# Mutating a nanobody against a bacterial NifU domain

An arginine projects from one of the target's helices, offering a positive tip for salt bridges and a long stem for hydrophobic packing. The target is a bacterial NIF system FeS cluster assembly NifU C-terminal domain-containing protein, and the binder is a nanobody. All structures and effects here come from a computational model and have not been verified by measurement.

Target sequence: MRRKINAVLDEIRPYLQSDGGDVTLVDYVDGEVKVRLIGACSGCPSSTATLKNGIERRLKEALPEVEIVTSV

Starting nanobody: QVQLQESGGGLVQAGGSLRLSCAASGHSISRMTIGWFRQAPGKEREFVGAINLRRGTISYADSVKDRFTISRDNAKNTVYLEMNNLKPEDTAVYYCAADIFATDRYGRESAYDYWGQGTQVTVSS

Predicted complex (target, then binder):
């Protein structure tokens, strides 16, 4: 499961990194994906909520088992 | 939240021109990719073109290259699709969409997080 989640995150990670940010997979338990959003701060083009929602949409689309994405 | 609204559609004669607008609200699009797609009756939705507002790059589908131009007005949080020398084959509902991560996957619908409602363009012969 973690390999499949990281494959999806890899599609957007370079674009976050070019903005000085990043995303890492922290954990996956019972349909909840925990991610850490680095650089989701004053220099970000999008709010943390907007980024989390975009990640959640992409994960749910690729992996139906995913129920929710939370940022830590 | 990003909300997108297309406008500027309508009926136009072949050879004519039309400019579509994609107005965004709720968030700045200045570091996103804005894509244009269209769907003709009975066909799958197809890529028309996109502008990566973060990098300033523009890509067009081959079928519309040299006839369509994408531009932006950052002050209005708006992207435009200028369509020239329109043909009956251009008849479709046109959608704009936003990729909040500004990926280089311009023609992939799954890359786009927010979609407008669509605007009808009808080109009569």
């Amino acid at each position: 499961m973690r390999r499949k989640i990281n494959a999806v995150l890899d599609e957007i990670r370079p674009y976050l990194q070019s903005d000085g940010g990043d995303v890492t997979l922290v954990d996956y338990v019972d349909g909840e994906v925990k991610v850490r959003l680095i650089g989701a701060c004053s220099g970000c083009p999008s709010s943390t909520a907007t980024l989390k929602n975009g990640i959640e949409r992409r994960l749910k689309e690729a992996l139906p088992e995913v129920e929710i994405v939370t940022s830590v | 939240q990003v909300q997108l609204q297309e406008s500027g559609g309508g009926l136009v004669q072949a050879g004519g021109s039309l400019r579509l607008s994609c107005a965004a609200s709720g968030h700045s699009i200045s570091r996103m990719t804005i894509g244009w797609f269209r769907q003709a009756p009975g066909k799958e939705r197809e890529f028309v073109g996109a502008i990566n507002l973060r990098r300033g790059t523009i890509s067009y589908a081959d079928s519309v290259k040299d006839r369509f131009t994408i531009s932006r007005d950052n002050a209005k949080n708006t992207v435009y699709l200028e369509m020239n020398n329109l043909k009956p084959e251009d008849t479709a509902v046109y959608y704009c969409a936003a990729d909040i991560f500004a990926t280089d996957r311009y023609g992939r619908e799954s890359a786009y997080d927010y979609w407008g409602q669509g605007t009808q363009v009808t080109v009569s012969s």

That arginine is target R58. The site includes the helical stretches E11 to D19 and A49 to E61, plus the loop from G43 to S47. Numbering is sequential along each chain, with no antibody scheme. Mutations are always in the nanobody, and each variant is built on and compared with the running best, initially the starting design.

## D104E

With D104E applied, binding is presumably maintained. In CDR3, D104 hydrogen bonds to target Y15 through both backbone and side chain. Glutamate keeps the charge with a longer reach, but the model cannot place this variant reliably, so whether those bonds survive is unknown. The mutation is not kept.

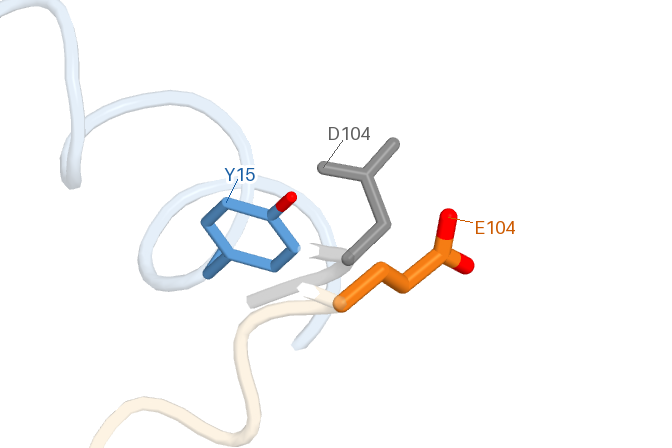
D104E beside target Y15, with the old side chain gray, the new one orange and target residues blue. Each close-up shows one of several predicted models, with close polar atoms joined by dashes; the discussion ignores those that don't recur across predictions.

## A102K

A102K is worth a look, because it is predicted to impair binding. A102 in CDR3 only grazes target Y15. A long, charged lysine may be hard to accommodate there, though no dependable pose emerges to show it. The alanine stays.

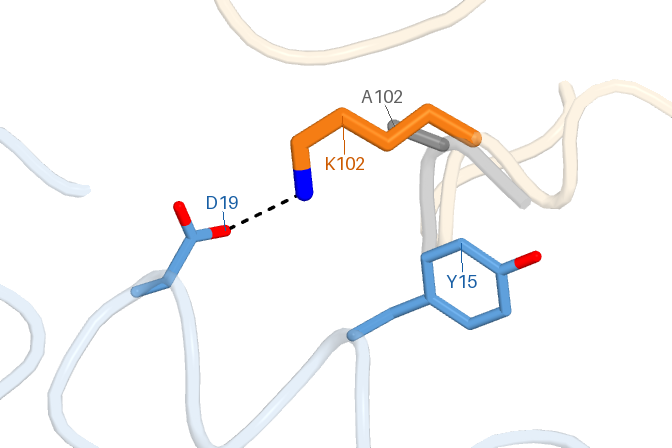
A102K with target Y15 and D19.

## R54Y + D104L + S110D

Flag on R54Y + D104L + S110D: predicted affinity loss. R54 in CDR2 hydrogen bonds to target S18 and pairs with D19, while in CDR3, D104 bonds to target Y15 and the S110 backbone to target R57. Tyrosine cannot form a salt bridge, nor leucine a side-chain hydrogen bond. Either could matter, but the pose is uncertain, and the whole set is dropped.

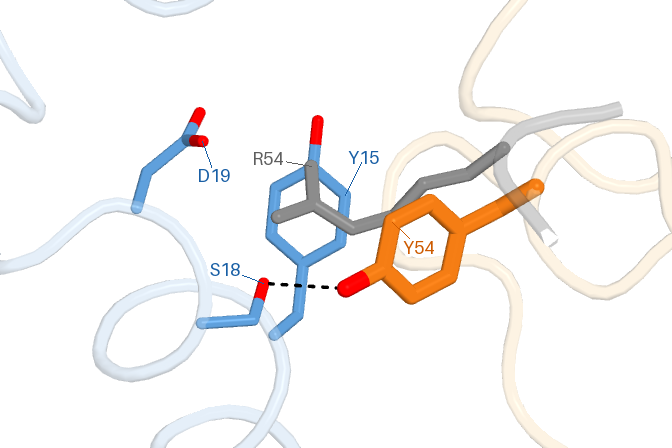
R54Y with target Y15, S18 and D19.

## R31L + D99N + F101I

With R31L + D99N + F101I applied, binding is presumably reduced. R31 in CDR1 pairs with target D19 and rests against P45, and D99 in CDR3 pairs with target R58. F101 sits in a largely hydrophobic pocket formed by target I12, L16, L51, G54 and R58. The variant removes both charges and the ring, and it settles into no clear pose. None of it carries forward.

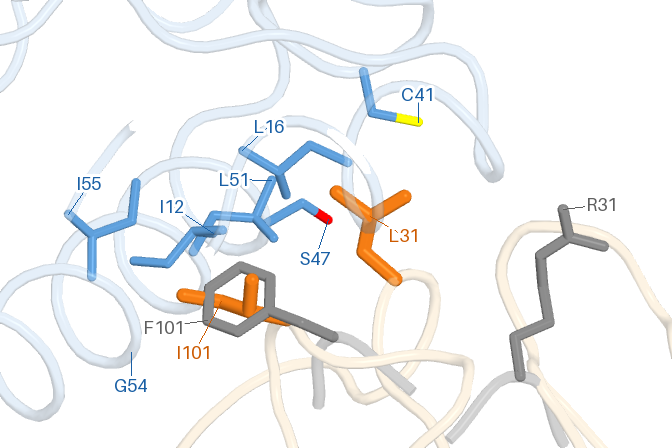
F101I and R31L, with target residues including I12, L16, S47 and L51.

## I100L + F101S + D113T

I100L + F101S + D113T merits a look for a predicted drop in binding. In CDR3, I100 lies against target T50, and D113 forms salt bridges with target R57 and R58. Serine would leave the F101 pocket mostly empty, and threonine has no charge for the arginines. Both are plausible causes, but the new contacts are unresolved. The running best stands.

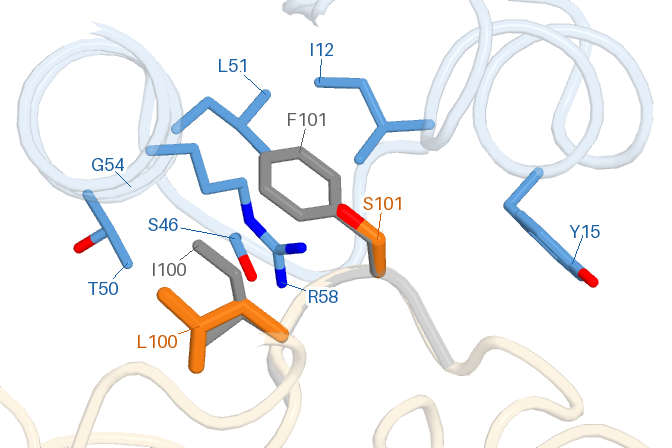
F101S and I100L laid onto the earlier design's pose, near target I12, T50, L51 and R58.

## R31M

Flag on R31M: possible no-op for predicted affinity. Methionine still packs against target P45 but gives up the salt bridge to D19. Elsewhere, binder R54 loses its hydrogen bond to target S18, and binder R105 its salt bridge to target E11. The charge at position 31 therefore looks dispensable, but with no gain, R31M is not adopted.

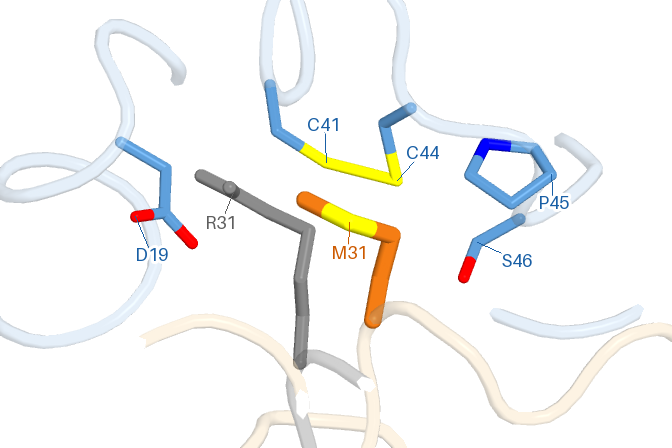
R31M with target D19, C44, P45 and S46.

## I100F + F101Y + R105L

With I100F + F101Y + R105L applied, the model expects weaker binding. These CDR3 mutations enlarge the residue against target T50, add a hydroxyl to the ring in the pocket, and remove the charge that pairs with target E11. Crowding or a buried polar group might contribute, but there is no trustworthy pose to check. The set is discarded.

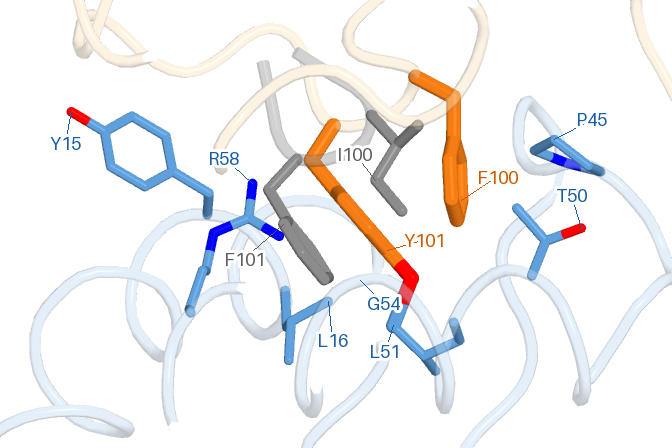
F101Y and I100F, with target L16, T50, L51 and R58.

## D99Y + F101G + Y114F

D99Y + F101G + Y114F deserves a look, as it is computed to weaken binding. Y114 in CDR3 only brushes target T50, so the likelier causes are removing the charge that pairs with target R58 and stripping the side chain from the pocket. The model finds no convincing arrangement, and the running best is unchanged.

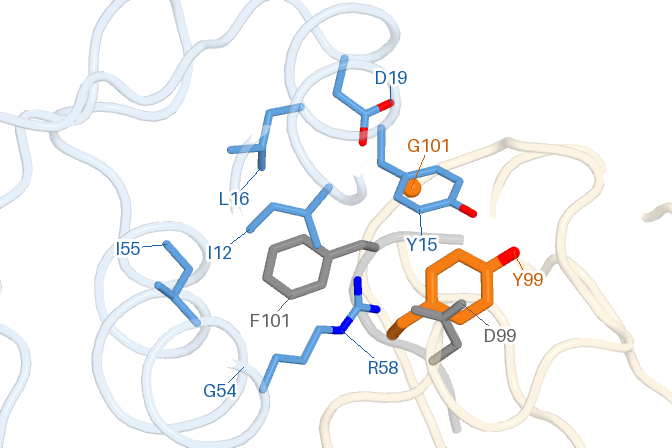
F101G and D99Y, with target I12, L16, I55 and R58.

## R54Y + R55S + D113N

Flag on R54Y + R55S + D113N: possible loss of modelled affinity. R55 in CDR2 has only a glancing contact with target Y15, whereas R54 pairs with target D19, and D113 with target R57 and R58. Neutralizing both ends of the interface may be costly, though the placement is too doubtful to say. These mutations are left behind.

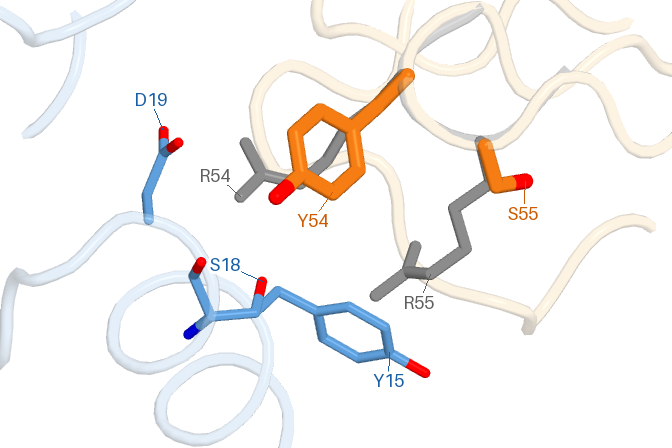
R54Y and R55S laid onto the earlier design's pose, near target Y15, S18 and D19.

## M32L + L53G + D104S

With M32L + L53G + D104S applied, predicted binding holds about steady. Position 32 in CDR1 and position 53 in CDR2 make no lasting target contact before or after. S104 loses the hydrogen bonds to target Y15 and hardly reaches it, which suggests those bonds are not essential. The variant is not kept.

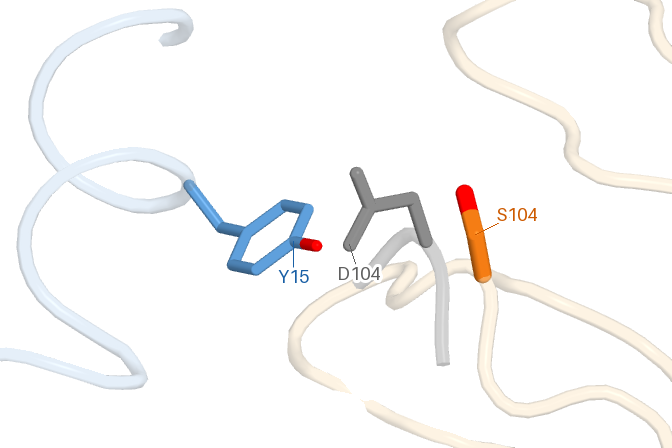
D104S beside target Y15.

## D99W

D99W is worth examining, because it lowers predicted binding on its own. A bulky, neutral ring replaces the carboxylate that pairs with target R58. With the pose unresolved, lost charge and added bulk cannot be told apart. D99 stays.

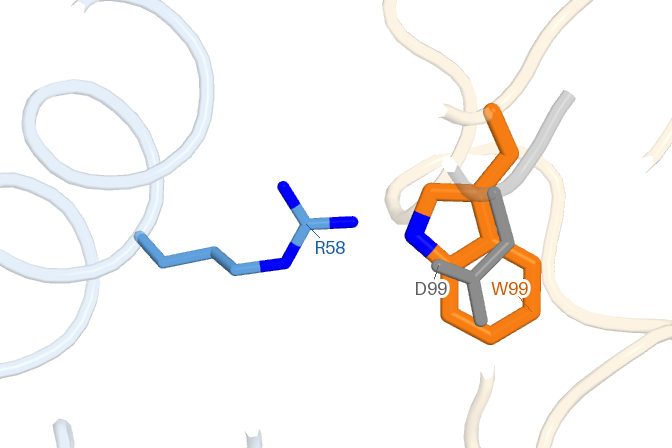
D99W beside target R58.

## T103P + R105S + A111Y

Flag on T103P + R105S + A111Y: expected affinity loss. In CDR3, T103 packs against target Y15, R105 pairs with target E11, and the A111 backbone bonds to target R58. Proline restricts the backbone and tyrosine needs room, so the loop may be distorted, but no reliable structure confirms this. Nothing is retained.

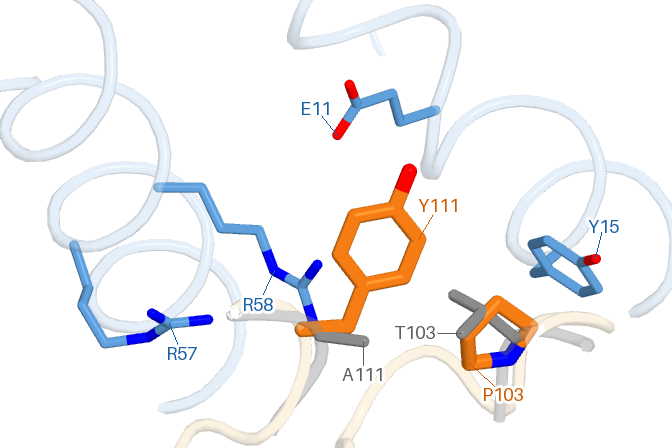
A111Y and T103P laid onto the earlier design's pose, near target E11, Y15, R57 and R58.

## F101M

With F101M applied, binding is presumably weakened. Methionine is hydrophobic too, but it is flexible and lacks the flat face that phenylalanine presents to the pocket around target I12, L16 and L51. Although the pose is uncertain, this single mutation suggests that shape matters as well as hydrophobicity. F101 remains.

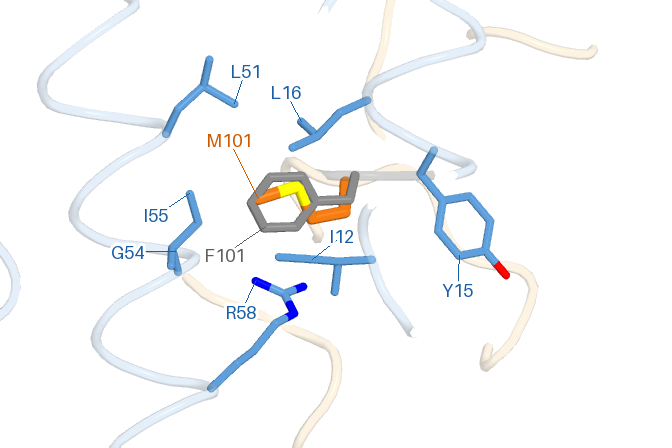
F101M with target I12, L16, L51, G54 and R58.

## I100V

I100V is worth a look, because it is predicted to improve binding. Valine keeps the contact with target T50 and adds L51. Binder H27 in CDR1 now packs against target T50, F101 against target I55 and D113 against target G54, while binder R54 loses its salt bridge to target D19. The smaller side chain may let the loops seat differently. This becomes the running best.

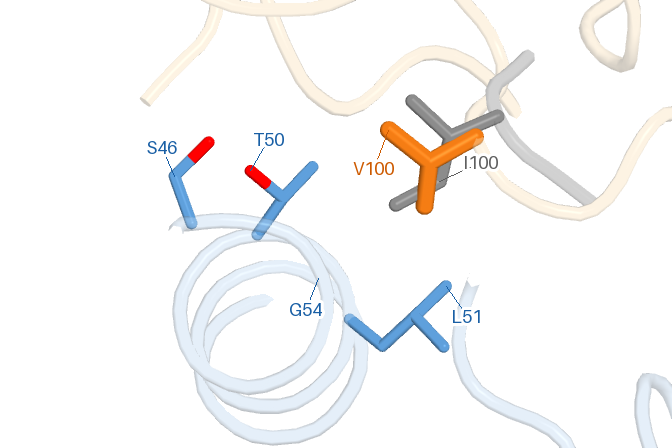
I100V with target S46, T50, L51 and G54.

## V100Q + T103L + S110H

Flag on V100Q + T103L + S110H: large predicted affinity loss. A polar glutamine replaces the valine against target T50 and L51, and bulkier residues arrive beside target Y15 and R57. Any of these could disturb the fit, and the model offers no firm pose. The I100V design remains the running best.

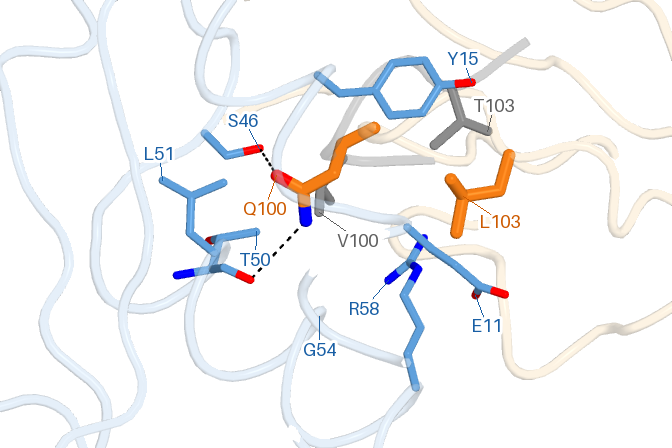
V100Q and T103L, with target Y15, T50 and L51.

## V100I + S110T + A111D

With V100I + S110T + A111D applied, binding is presumably enhanced. The restored isoleucine contacts target T50 and L51, as valine does. T110 keeps the backbone bond to target R57 and adds packing against E61. D111 keeps the backbone bond to target R58 and adds a salt bridge to it, despite sitting near the like-charged target E11.

Elsewhere, binder R108 pairs with target E11 and binder R54 regains its salt bridge to target D19. Against that, binder R105 comes close to the positive target R58, binder R54 and D104 lose backbone-mediated bonds to target Y15, and D113 leaves target G54. The added pairing and packing plausibly outweigh these costs, though no single mutation can be credited. This is the new running best.

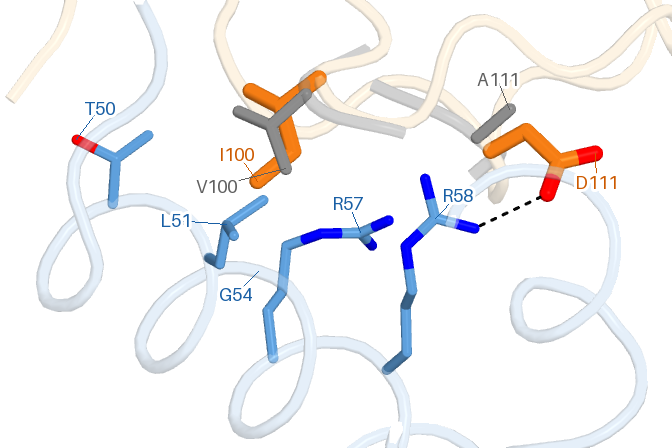
V100I and A111D, with target T50, L51, R57 and R58.

## R31H

R31H is worth a look, because it leaves predicted binding about where it is. Histidine gives up the salt bridge to target D19 and only skims P45. As with R31M, the charge seems unnecessary. The running best does not change.

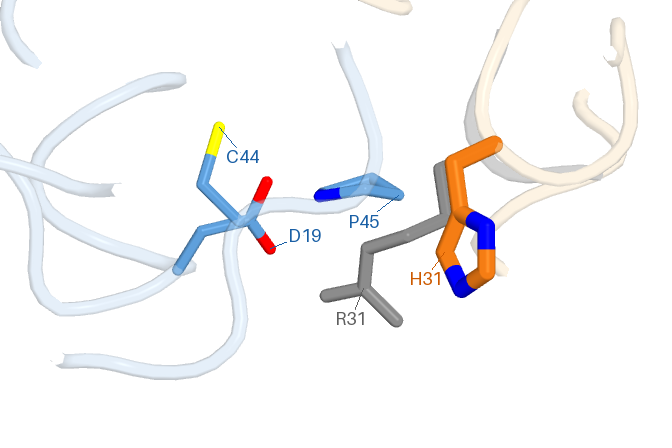
R31H with target D19, C44 and P45.

## S28T + R31H + R54H

Flag on S28T + R31H + R54H: predicted affinity gain. In CDR1, S28 has no steady contact, whereas T28 packs against target P45. H31 trades the salt bridge with target D19 for P45 packing and a hydrogen bond to the target G43 backbone. H54 stays against target D19, with a hydrogen bond replacing the salt bridge. Binder D113 also gains packing on target R57, while I100 loses target L51.

Since R31H alone is neutral, the gain presumably needs one or both of the other mutations, perhaps through a closer fit to the target loop. All three are kept.

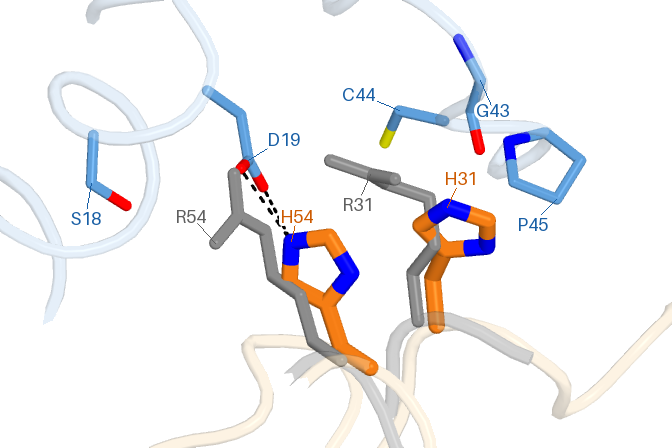
R31H and R54H, with target S18, D19, G43 and P45.

## The resulting design

The overall best carries S28T + R31H + R54H + S110T + A111D, with position 100 back at isoleucine. It is predicted to bind far better than the start, with moderate confidence in the modelled interface.

Final nanobody: QVQLQESGGGLVQAGGSLRLSCAASGHTISHMTIGWFRQAPGKEREFVGAINLHRGTISYADSVKDRFTISRDNAKNTVYLEMNNLKPEDTAVYYCAADIFATDRYGRETDYDYWGQGTQVTVSS

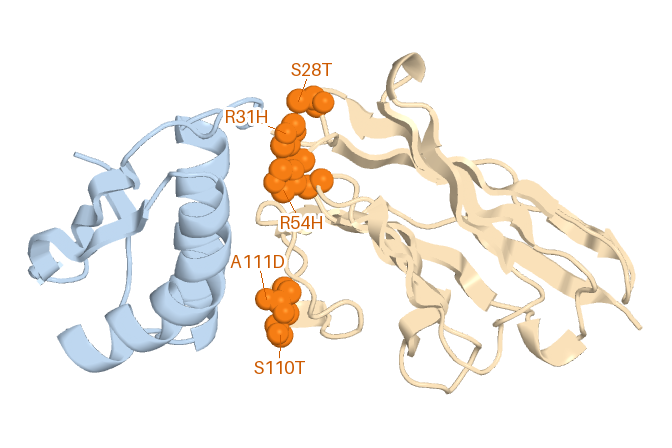
The final complex, with the target pale blue, the binder pale orange and side chains that differ from the start as orange spheres.

## What this target wants

The predictions favor a hydrophobic anchor flanked by acids. Binder F101 fills the pocket between the target helices, and every variant that replaces it fares worse, although only methionine is tested alone. Beside it, position 100 suits valine or isoleucine against target T50. Aspartates at binder 99, 111 and 113 engage target R58, with D113 also reaching R57.

At the edges, the model favors binder T28 and H31 against the target loop around P45, H54 on target D19, R105 and R108 by target E11, and T110 against target E61. Several of these arrive together, so their individual value is unknown. Binder positions 31 and 104 appear tolerant, and a salt bridge to target D19 looks optional.

The predictions argue against replacing the F101 ring, putting lysine at binder 102, or trading D99 for a bulky aromatic. Neutralizing D113 and enlarging position 100 are also best avoided, though that evidence comes only from combined mutations.